Mutations in a minibinder directed at a Streptomyces RAMA domain-containing protein

The site on this RAMA domain-containing protein from Streptomyces posed a problem of polar recognition. Arginines, amides and acidic groups surrounded a tryptophan, and a binder had to compensate for the water it displaced from them.

Target sequence: MATGMRNIQVDDEVFAYLQRHSEPLVDTANDVLRRVLLGAQQPPVDEAGSRPTGALMPILEAGLAAPNDMLRHHQPKLGRTHEATISADGWVELPDGRAFQRPSPALRTQTGNQINGWGQYAHVPSGRPLQELREEAAKTQD

Starting 66-residue minibinder: SYMEEKMKVKEDKKGNKTLTLTAVNKKKGKSIQLSLTMPASDPYVNEAFDALIDIWNDLVIILKRQ

Predicted structure:
Amino acid sequence: MATGMRNIQVDDEVFAYLQRHSEPLVDTANDVLRRVLLGAQQPPVDEAGSRPTGALMPILEAGLAAPNDMLRHHQPKLGRTHEATISADGWVELPDGRAFQRPSPALRTQTGNQINGWGQYAHVPSGRPLQELREEAAKTQD
Amino acid sequence: SYMEEKMKVKEDKKGNKTLTLTAVNKKKGKSIQLSLTMPASDPYVNEAFDALIDIWNDLVIILKRQ
């Protein structure tokens, strides 16, 4: 018997907004949606001429990783290892020069499969998955 | 650990893809599940699924803090 589980269905507009504005919140998806929709200011329009800050920036700002640190994902069944680096502005950069603002599209591009890049990229210097570093960085931000 | 996280991608016979993301905090008795279904032929299906993963990962952080 499933207890405590909840399904959230959101439309495309709400979904896109939520991907950029999630904050630490408790309890239900409805609580998160209410906070984002009812308390959110529209995001500032980014100024022309610079790419947006990458999703790894909080990890860099917390000192848990550094620019040019290597990220690695190993596929044992296929015998493949995928590597990327962290840019100074928090992006994931692939060896072929492509850059991704977030880890999941970067790792999907390398593996060809939908994959959680936060959980599946290991930060090589620390040996920890990106999600673990992200969680630690979030604690230090208060 | 006290967290269980699962991601599943499935394609049905009609060519629709579904991403299902589940996180359970066993310590607090809380859980979150998100799902999104789109035609596999939709040119934005991969970007949309990536975005759902990002939202889910943010919600997992919230789920862990409680």
């Amino acid at each position: 018997m499933a207890t405590g589980m909840r399904n959230i269905q959101v439309d495309d507009e709400v979904f896109a907004y939520l991907q950029r504005h999630s904050e630490p919140l408790v309890d239900t998806a409805n609580d998160v949606l209410r906070r984002v929709l009812l308390g959110a200011q529209q995001p500032p329009v980014d100024e022309a001429g610079s790419r947006p800050t990458g999703a790894l920036m909080p990890i860099l700002e917390a000192g848990l990783a550094a620019p040019n640190d290597m990220l690695r994902h190993h596929q044992p069944k296929l015998g493949r290892t995928h590597e990327a680096t962290i840019s100074a502005d928090g992006w994931v950069e692939l060896p072929d020069g492509r850059a991704f603002q977030r880890p999941s599209p970067a790792l999907r591009t390398q593996t060809g499969n939908q994959i959680n890049g936060w959980g599946q990229y290991a930060h090589v210097p620390s040996g920890r998955p990106l999600q673990e570093l992200r969680e630690e960085a979030a604690k230090t931000q208060d | 650990s006290y967290m269980e996280e699962k991601m599943k991608v499935k394609e049905d016979k009609k060519g629709n893809k579904t991403l299902t993301l589940t996180a359970v905090n066993k310590k607090k008795g809380k859980s979150i599940q998100l799902s999104l279904t789109m035609p596999a032929s939709d040119p934005y299906v991969n970007e949309a699924f990536d975005a759902l993963i990002d939202i889910w990962n943010d919600l997992v952080i919230i789920l862990k803090r409680q």

All structures and binding outcomes described here came from computation, not experiment. Each trial began from the running best, initially the starting design, and mutations were carried forward only where stated. Mutated positions belong to the binder, and their contact partners to the target.

Trial 1. V60H replaced a helix valine that grazed target Gln131 and Glu135. Predicted binding to the target was lower. His60 made no lasting contact, suggesting that the larger, more polar ring fitted this margin poorly.

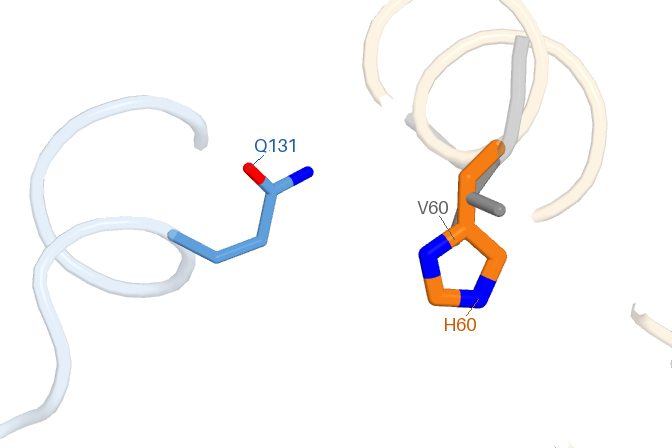
V60H near target Gln131, with the old side chain gray, the new one orange and target residues blue. In every panel, a dashed line is a polar contact in that particular model; the description keeps to bonds found in a majority of the models.

Trial 2. Q33F changed a third-strand glutamine that had no stable target contact. The computed call was that binding stayed about flat. The pose shifted, but Phe33 likewise found no partner.

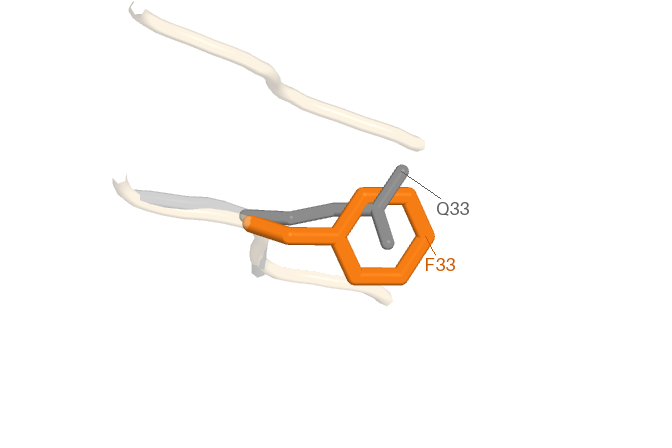
Q33F, with no target residue close enough to draw.

Trial 3. L59F exchanged a helix leucine that did not engage the target. This binder was predicted to stick about as well as the running best. Although the pose moved, the ring remained unengaged, apparently adding bulk where the target could not use it.

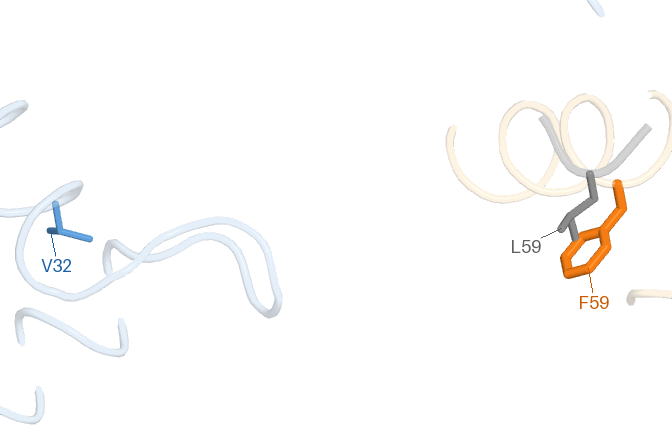
L59F with target Val32.

Trial 4. D54E lengthened a helix aspartate that packed and formed a salt bridge with target Arg102 and hydrogen-bonded to Trp118. The predicted outcome was a gain of affinity, and D54E was carried forward. In a shifted pose, Glu54 kept the Arg102 packing and Trp118 bond, while its salt bridge moved to Arg134. The extra methylene probably positioned the carboxylate better within this basic patch.

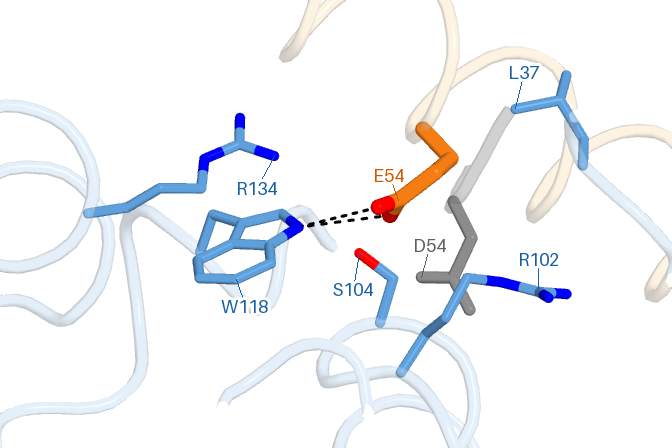
D54E with target Arg102, Ser104, Trp118 and Arg134.

Trial 5. E54M+N57V replaced that glutamate and a helix asparagine that hydrogen-bonded to target Asn116 and rested against Trp118. Compared with the running best, the pair produced far looser modelled binding. No reliable pose emerged. Losing the charge and hydrogen-bonding groups was a plausible cause, though the two effects could not be separated.

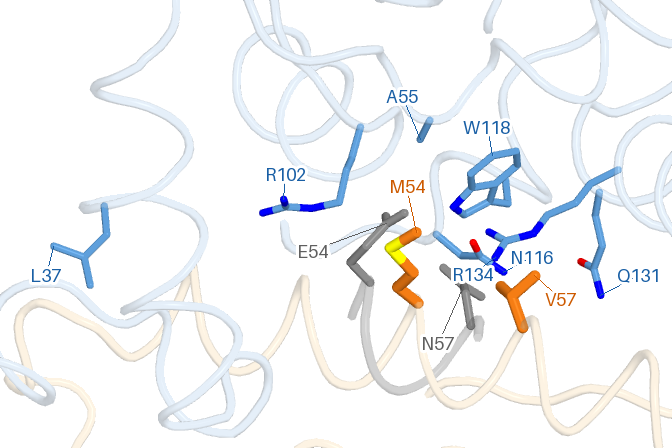
E54M+N57V with target Arg102, Asn116, Trp118, Gln131 and Arg134.

Trial 6. I53Y altered a helix isoleucine that lay against target Asn116. Predicted binding was far lower. The binder could not be placed with confidence, perhaps because this central position had no room for a phenol ring.

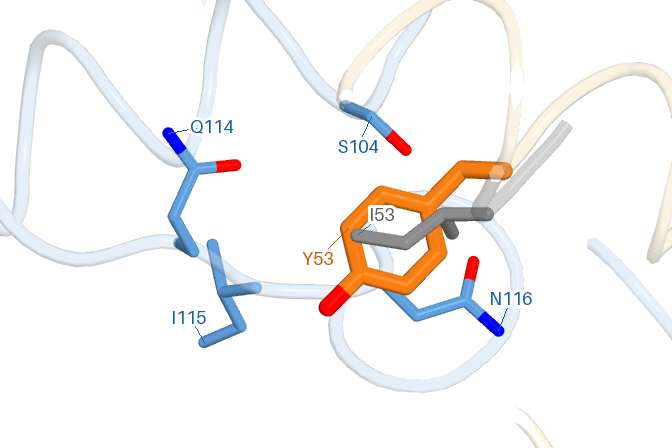
I53Y with target Ser104, Gln114, Ile115 and Asn116.

Trial 7. S35H+I61W changed an unengaged third-strand serine and a helix isoleucine packed against target Arg134 and Glu135. The computed call was essentially flat binding. His35 found no partner, while Trp61 covered Glu135 and Ala138, and binder Ile53 and Glu54 gained contacts with target Ser104. Position 61 seemed to trade one packing surface for a comparable one.

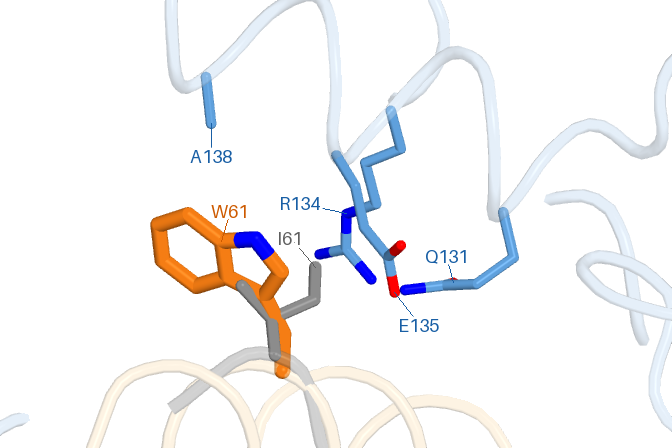
I61W with target Gln131, Arg134, Glu135 and Ala138.

Trial 8. M7N replaced a first-strand methionine that leaned on target Gln114 and Ile115. The resulting binder was predicted to stick far worse than the running best. Asn7 only brushed Asn116, and new contacts from binder Ile53 and Glu54 to target Ser104 did not compensate. A short amide probably could not cover this loop as the long nonpolar chain had.

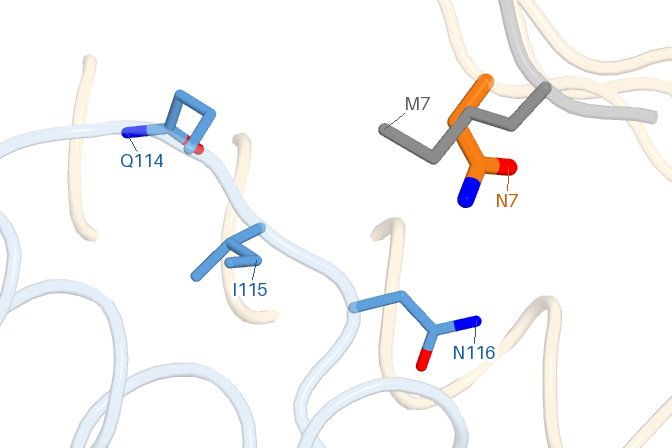
M7N with target Gln114, Ile115 and Asn116.

Trial 9. Q33V+E54H changed the unengaged strand glutamine and the glutamate that contacted target Arg102, Trp118 and Arg134. The predicted outcome was a large loss of affinity. Val33 made no stable contact, and His54 kept the Arg102 packing without the hydrogen bond or salt bridge. Removal of the carboxylate was therefore the likelier cause.

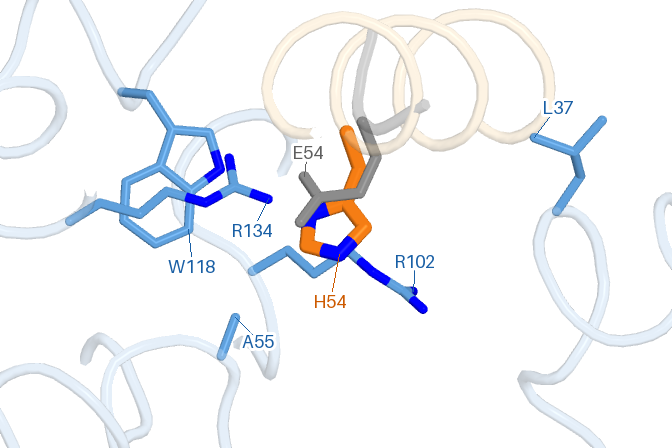
E54H with target Arg102, Trp118 and Arg134.

Trial 10. V9I+V45L enlarged a first-strand valine touching target Gln114 and a helix valine with no regular partner. Relative to the running best, the pair produced tighter modelled binding, and both mutations were kept. Ile9 still packed against Gln114, which Leu45 now grazed. As the pose shifted, binder Glu5 hydrogen-bonded to target Gln131, and binder Ile53 and Glu54 reached target Ser104. The added aliphatic bulk may have seated the binder better, but neither mutation was tested alone.

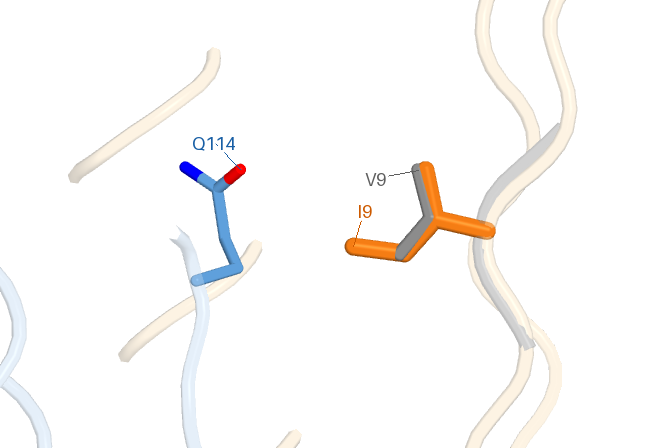
V9I with target Gln114.

Trial 11. D50E+R65Q altered two helix residues: Asp50 packed against target Pro105 and Arg108 and salt-bridged to the latter, while Arg65 hydrogen-bonded to the Ala138 backbone. Predicted binding was much lower. Glu50 retained the aspartate's contacts, but Gln65 made none. The pose moved, parting binder Glu5 from target Gln131 and removing packing at target Ser104. Either the longer acid or the missing arginine could have been responsible.

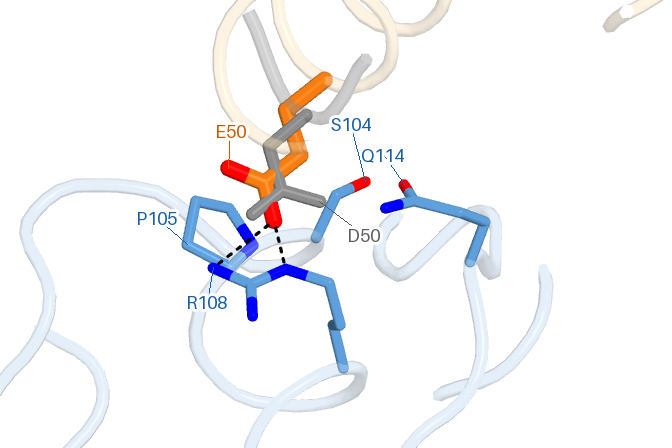
D50E with target Ser104, Pro105, Arg108 and Gln114.

Trial 12. F49N+D50F replaced a helix phenylalanine lying against target Gln114 and the aspartate paired with Arg108. The computed call was that binding fell sharply. No dependable pose was found, plausibly because aromatic packing and a salt bridge were removed together.

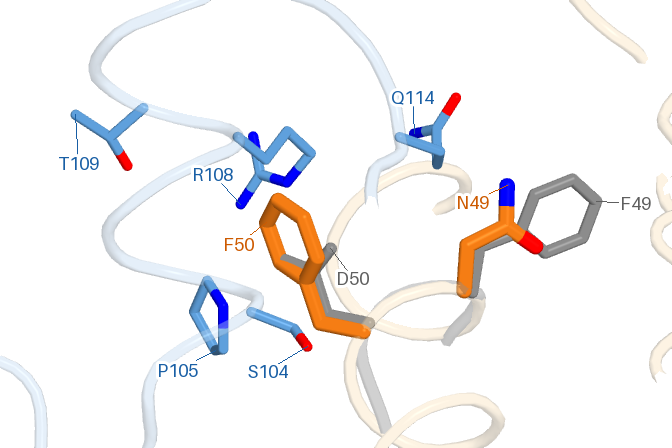
F49N+D50F laid onto the earlier pose, with target Pro105, Arg108 and Gln114.

Trial 13. I53M changed the isoleucine that now nestled among target Ser104, Gln114 and Asn116. This binder was expected to stick far worse than the running best. Met53 packed against Ile115 and Asn116. Binder Glu54 lost its packing and backbone bond to target Ser104, and binder Asp58 lost its salt bridge to target Arg102. Together with I53Y, this suggested that isoleucine's compact, branched shape mattered beyond its hydrophobicity.

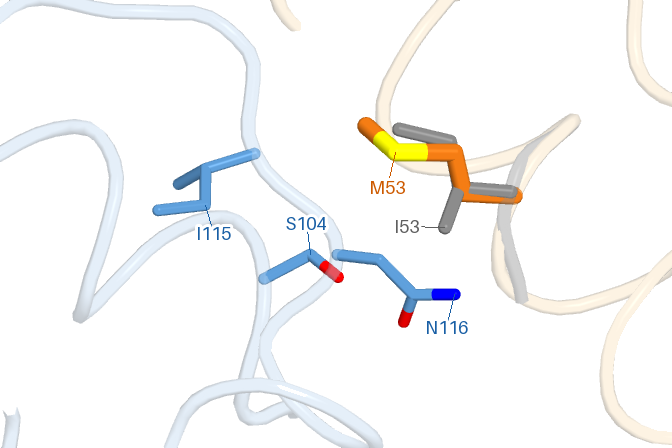
I53M with target Ser104, Ile115 and Asn116.

Trial 14. M7Y+E54R replaced the methionine on target Gln114 and Ile115 and the glutamate now bonded to Arg102, Ser104 and Trp118. The predicted outcome was a severe loss of affinity. The complex could not be modelled confidently. Arg54 would probably have been repelled by the target's arginines, although Tyr7 may also have contributed.

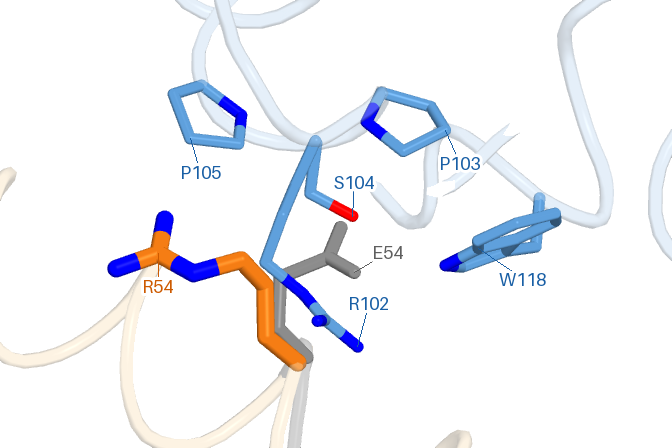
E54R laid onto the earlier pose, with target Arg102, Ser104 and Trp118.

Trial 15. D50W+N57M exchanged the aspartate at target Pro105 and Arg108 and the asparagine at Asn116 and Trp118. Against the running best, these produced far looser computed binding. No trustworthy pose remained, presumably because the larger hydrophobic side chains could not replace the original polar bonds.

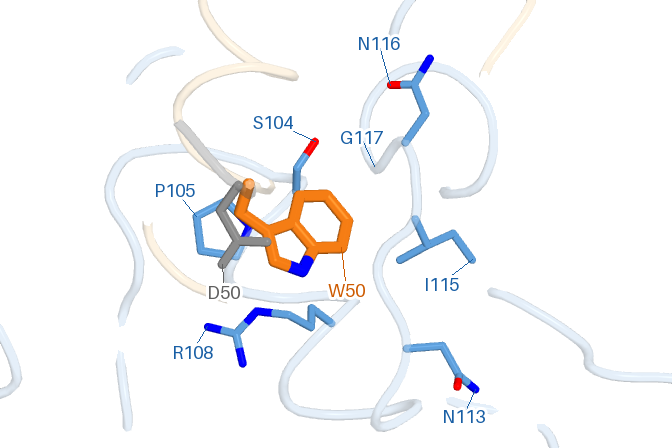
D50W laid onto the earlier pose, with target Ser104, Pro105, Arg108 and Asn116.

Trial 16. W56Y replaced a helix tryptophan that skimmed target Asn116. Predicted binding was roughly steady. Tyr56 touched Asn116 just as lightly. In a shifted pose, binder Asn57 gained a backbone hydrogen bond with target Gln131, while the bond from binder Glu5 and some contacts with target Ser104 disappeared. Either ring seemed adequate for so glancing a role.

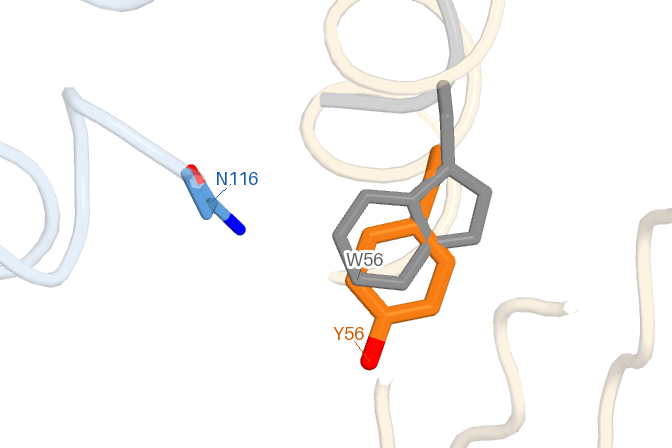
W56Y with target Asn116.

Trial 17. N46P changed an asparagine early in the helix that packed against target Arg108 and hydrogen-bonded to Gln114. The computed call was that binding rose, and N46P was retained. Pro46 stayed against Arg108, while the pose shifted and binder Ile53 left target Ser104. These contacts did not explain the gain; proline may have stiffened the start of the helix.

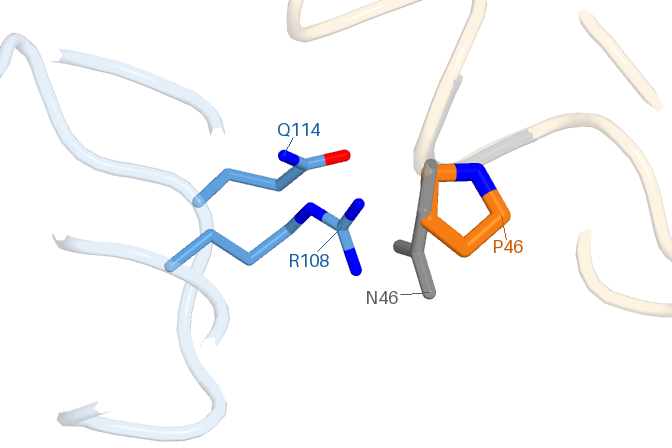
N46P with target Arg108 and Gln114.

Trial 18. L34A shortened a third-strand leucine in marginal contact with target Ile8. This binder was predicted to stick worse than the running best. Ala34 had no lasting partner, and the pose moved. So faint a contact hardly explained the loss, and the leucine may instead have supported the binder's own fold.

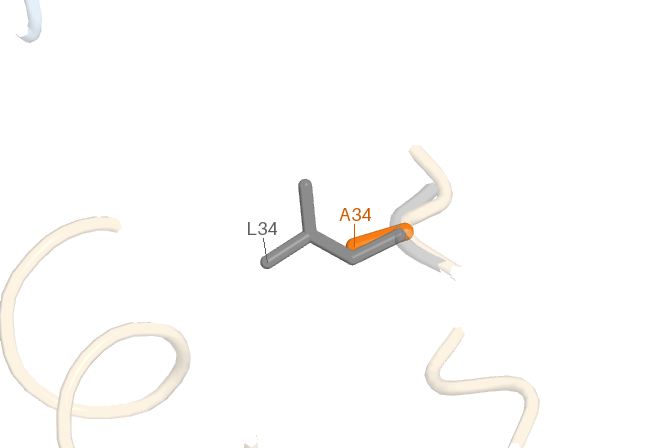
L34A, with no target residue near enough to show.

Trial 19. N57Q+I62Y changed the asparagine contacting target Asn116 and Trp118 and an unengaged helix isoleucine. The predicted outcome was a gain of affinity, and both mutations were kept. Gln57 packed against Asn116, Trp118 and Gln131, hydrogen-bonded to Gln131, and made backbone hydrogen bonds with Gln131 and Arg134. The shifted pose also added packing by binder Glu54 and Trp56 and separated binder Glu5 from the like-charged target Glu135. Tyr62 remained unengaged, so the longer amide was the likelier contributor, although it was not tested alone.

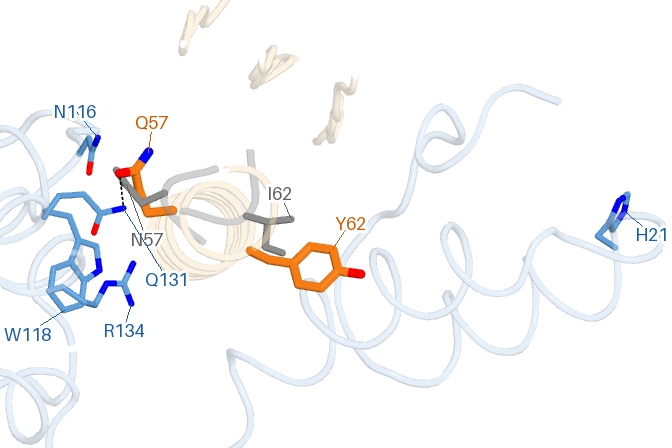
N57Q+I62Y with target Asn116, Trp118, Gln131 and Arg134.

The overall best design carried V9I+V45L+N46P+D54E+N57Q+I62Y and was predicted to bind far better than the starting design, with a confidently modelled interface.

Final sequence: SYMEEKMKIKEDKKGNKTLTLTAVNKKKGKSIQLSLTMPASDPYLPEAFDALIEIWQDLVIYLKRQ

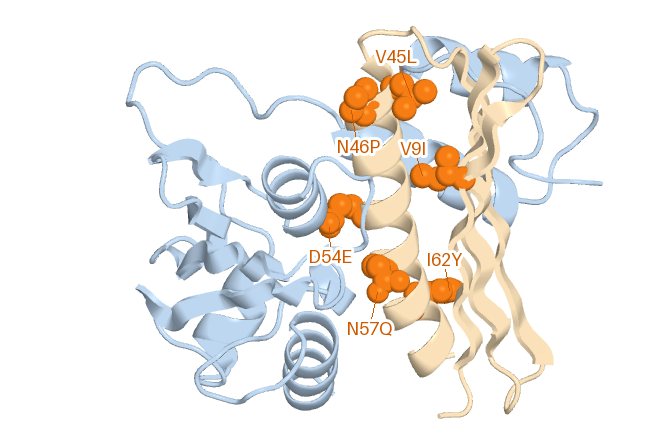
The final complex, with the target pale blue, the binder pale orange and side chains differing from the start as orange spheres.

The predictions favored a binder helix that presented acids to the target's arginines: Asp50 to Arg108, Glu54 to Arg102, and Asp58 to Arg102 and Arg134. Glutamate was the best residue tried at binder position 54, where it also hydrogen-bonded to target Ser104 and Trp118. Position 57 appeared to suit an amide, with glutamine in the best design. Farther along, binder Lys64 and Arg65 paired with target Glu135 and Asp142.

Against the target loop from Gln114 to Asn116, the predictions favored nonpolar packing by binder Met7, Ile9, Phe49 and Ile53, with proline at position 46. They disfavored a short polar residue at 7, methionine or tyrosine at 53, histidine at 60 and alanine at 34. Every variant that replaced Asp50, removed the acid at 54 or made 57 hydrophobic was predicted to bind far worse, although each carried a second mutation. Aromatic substitutions at 33, 56, 59 and 61 brought no predicted benefit.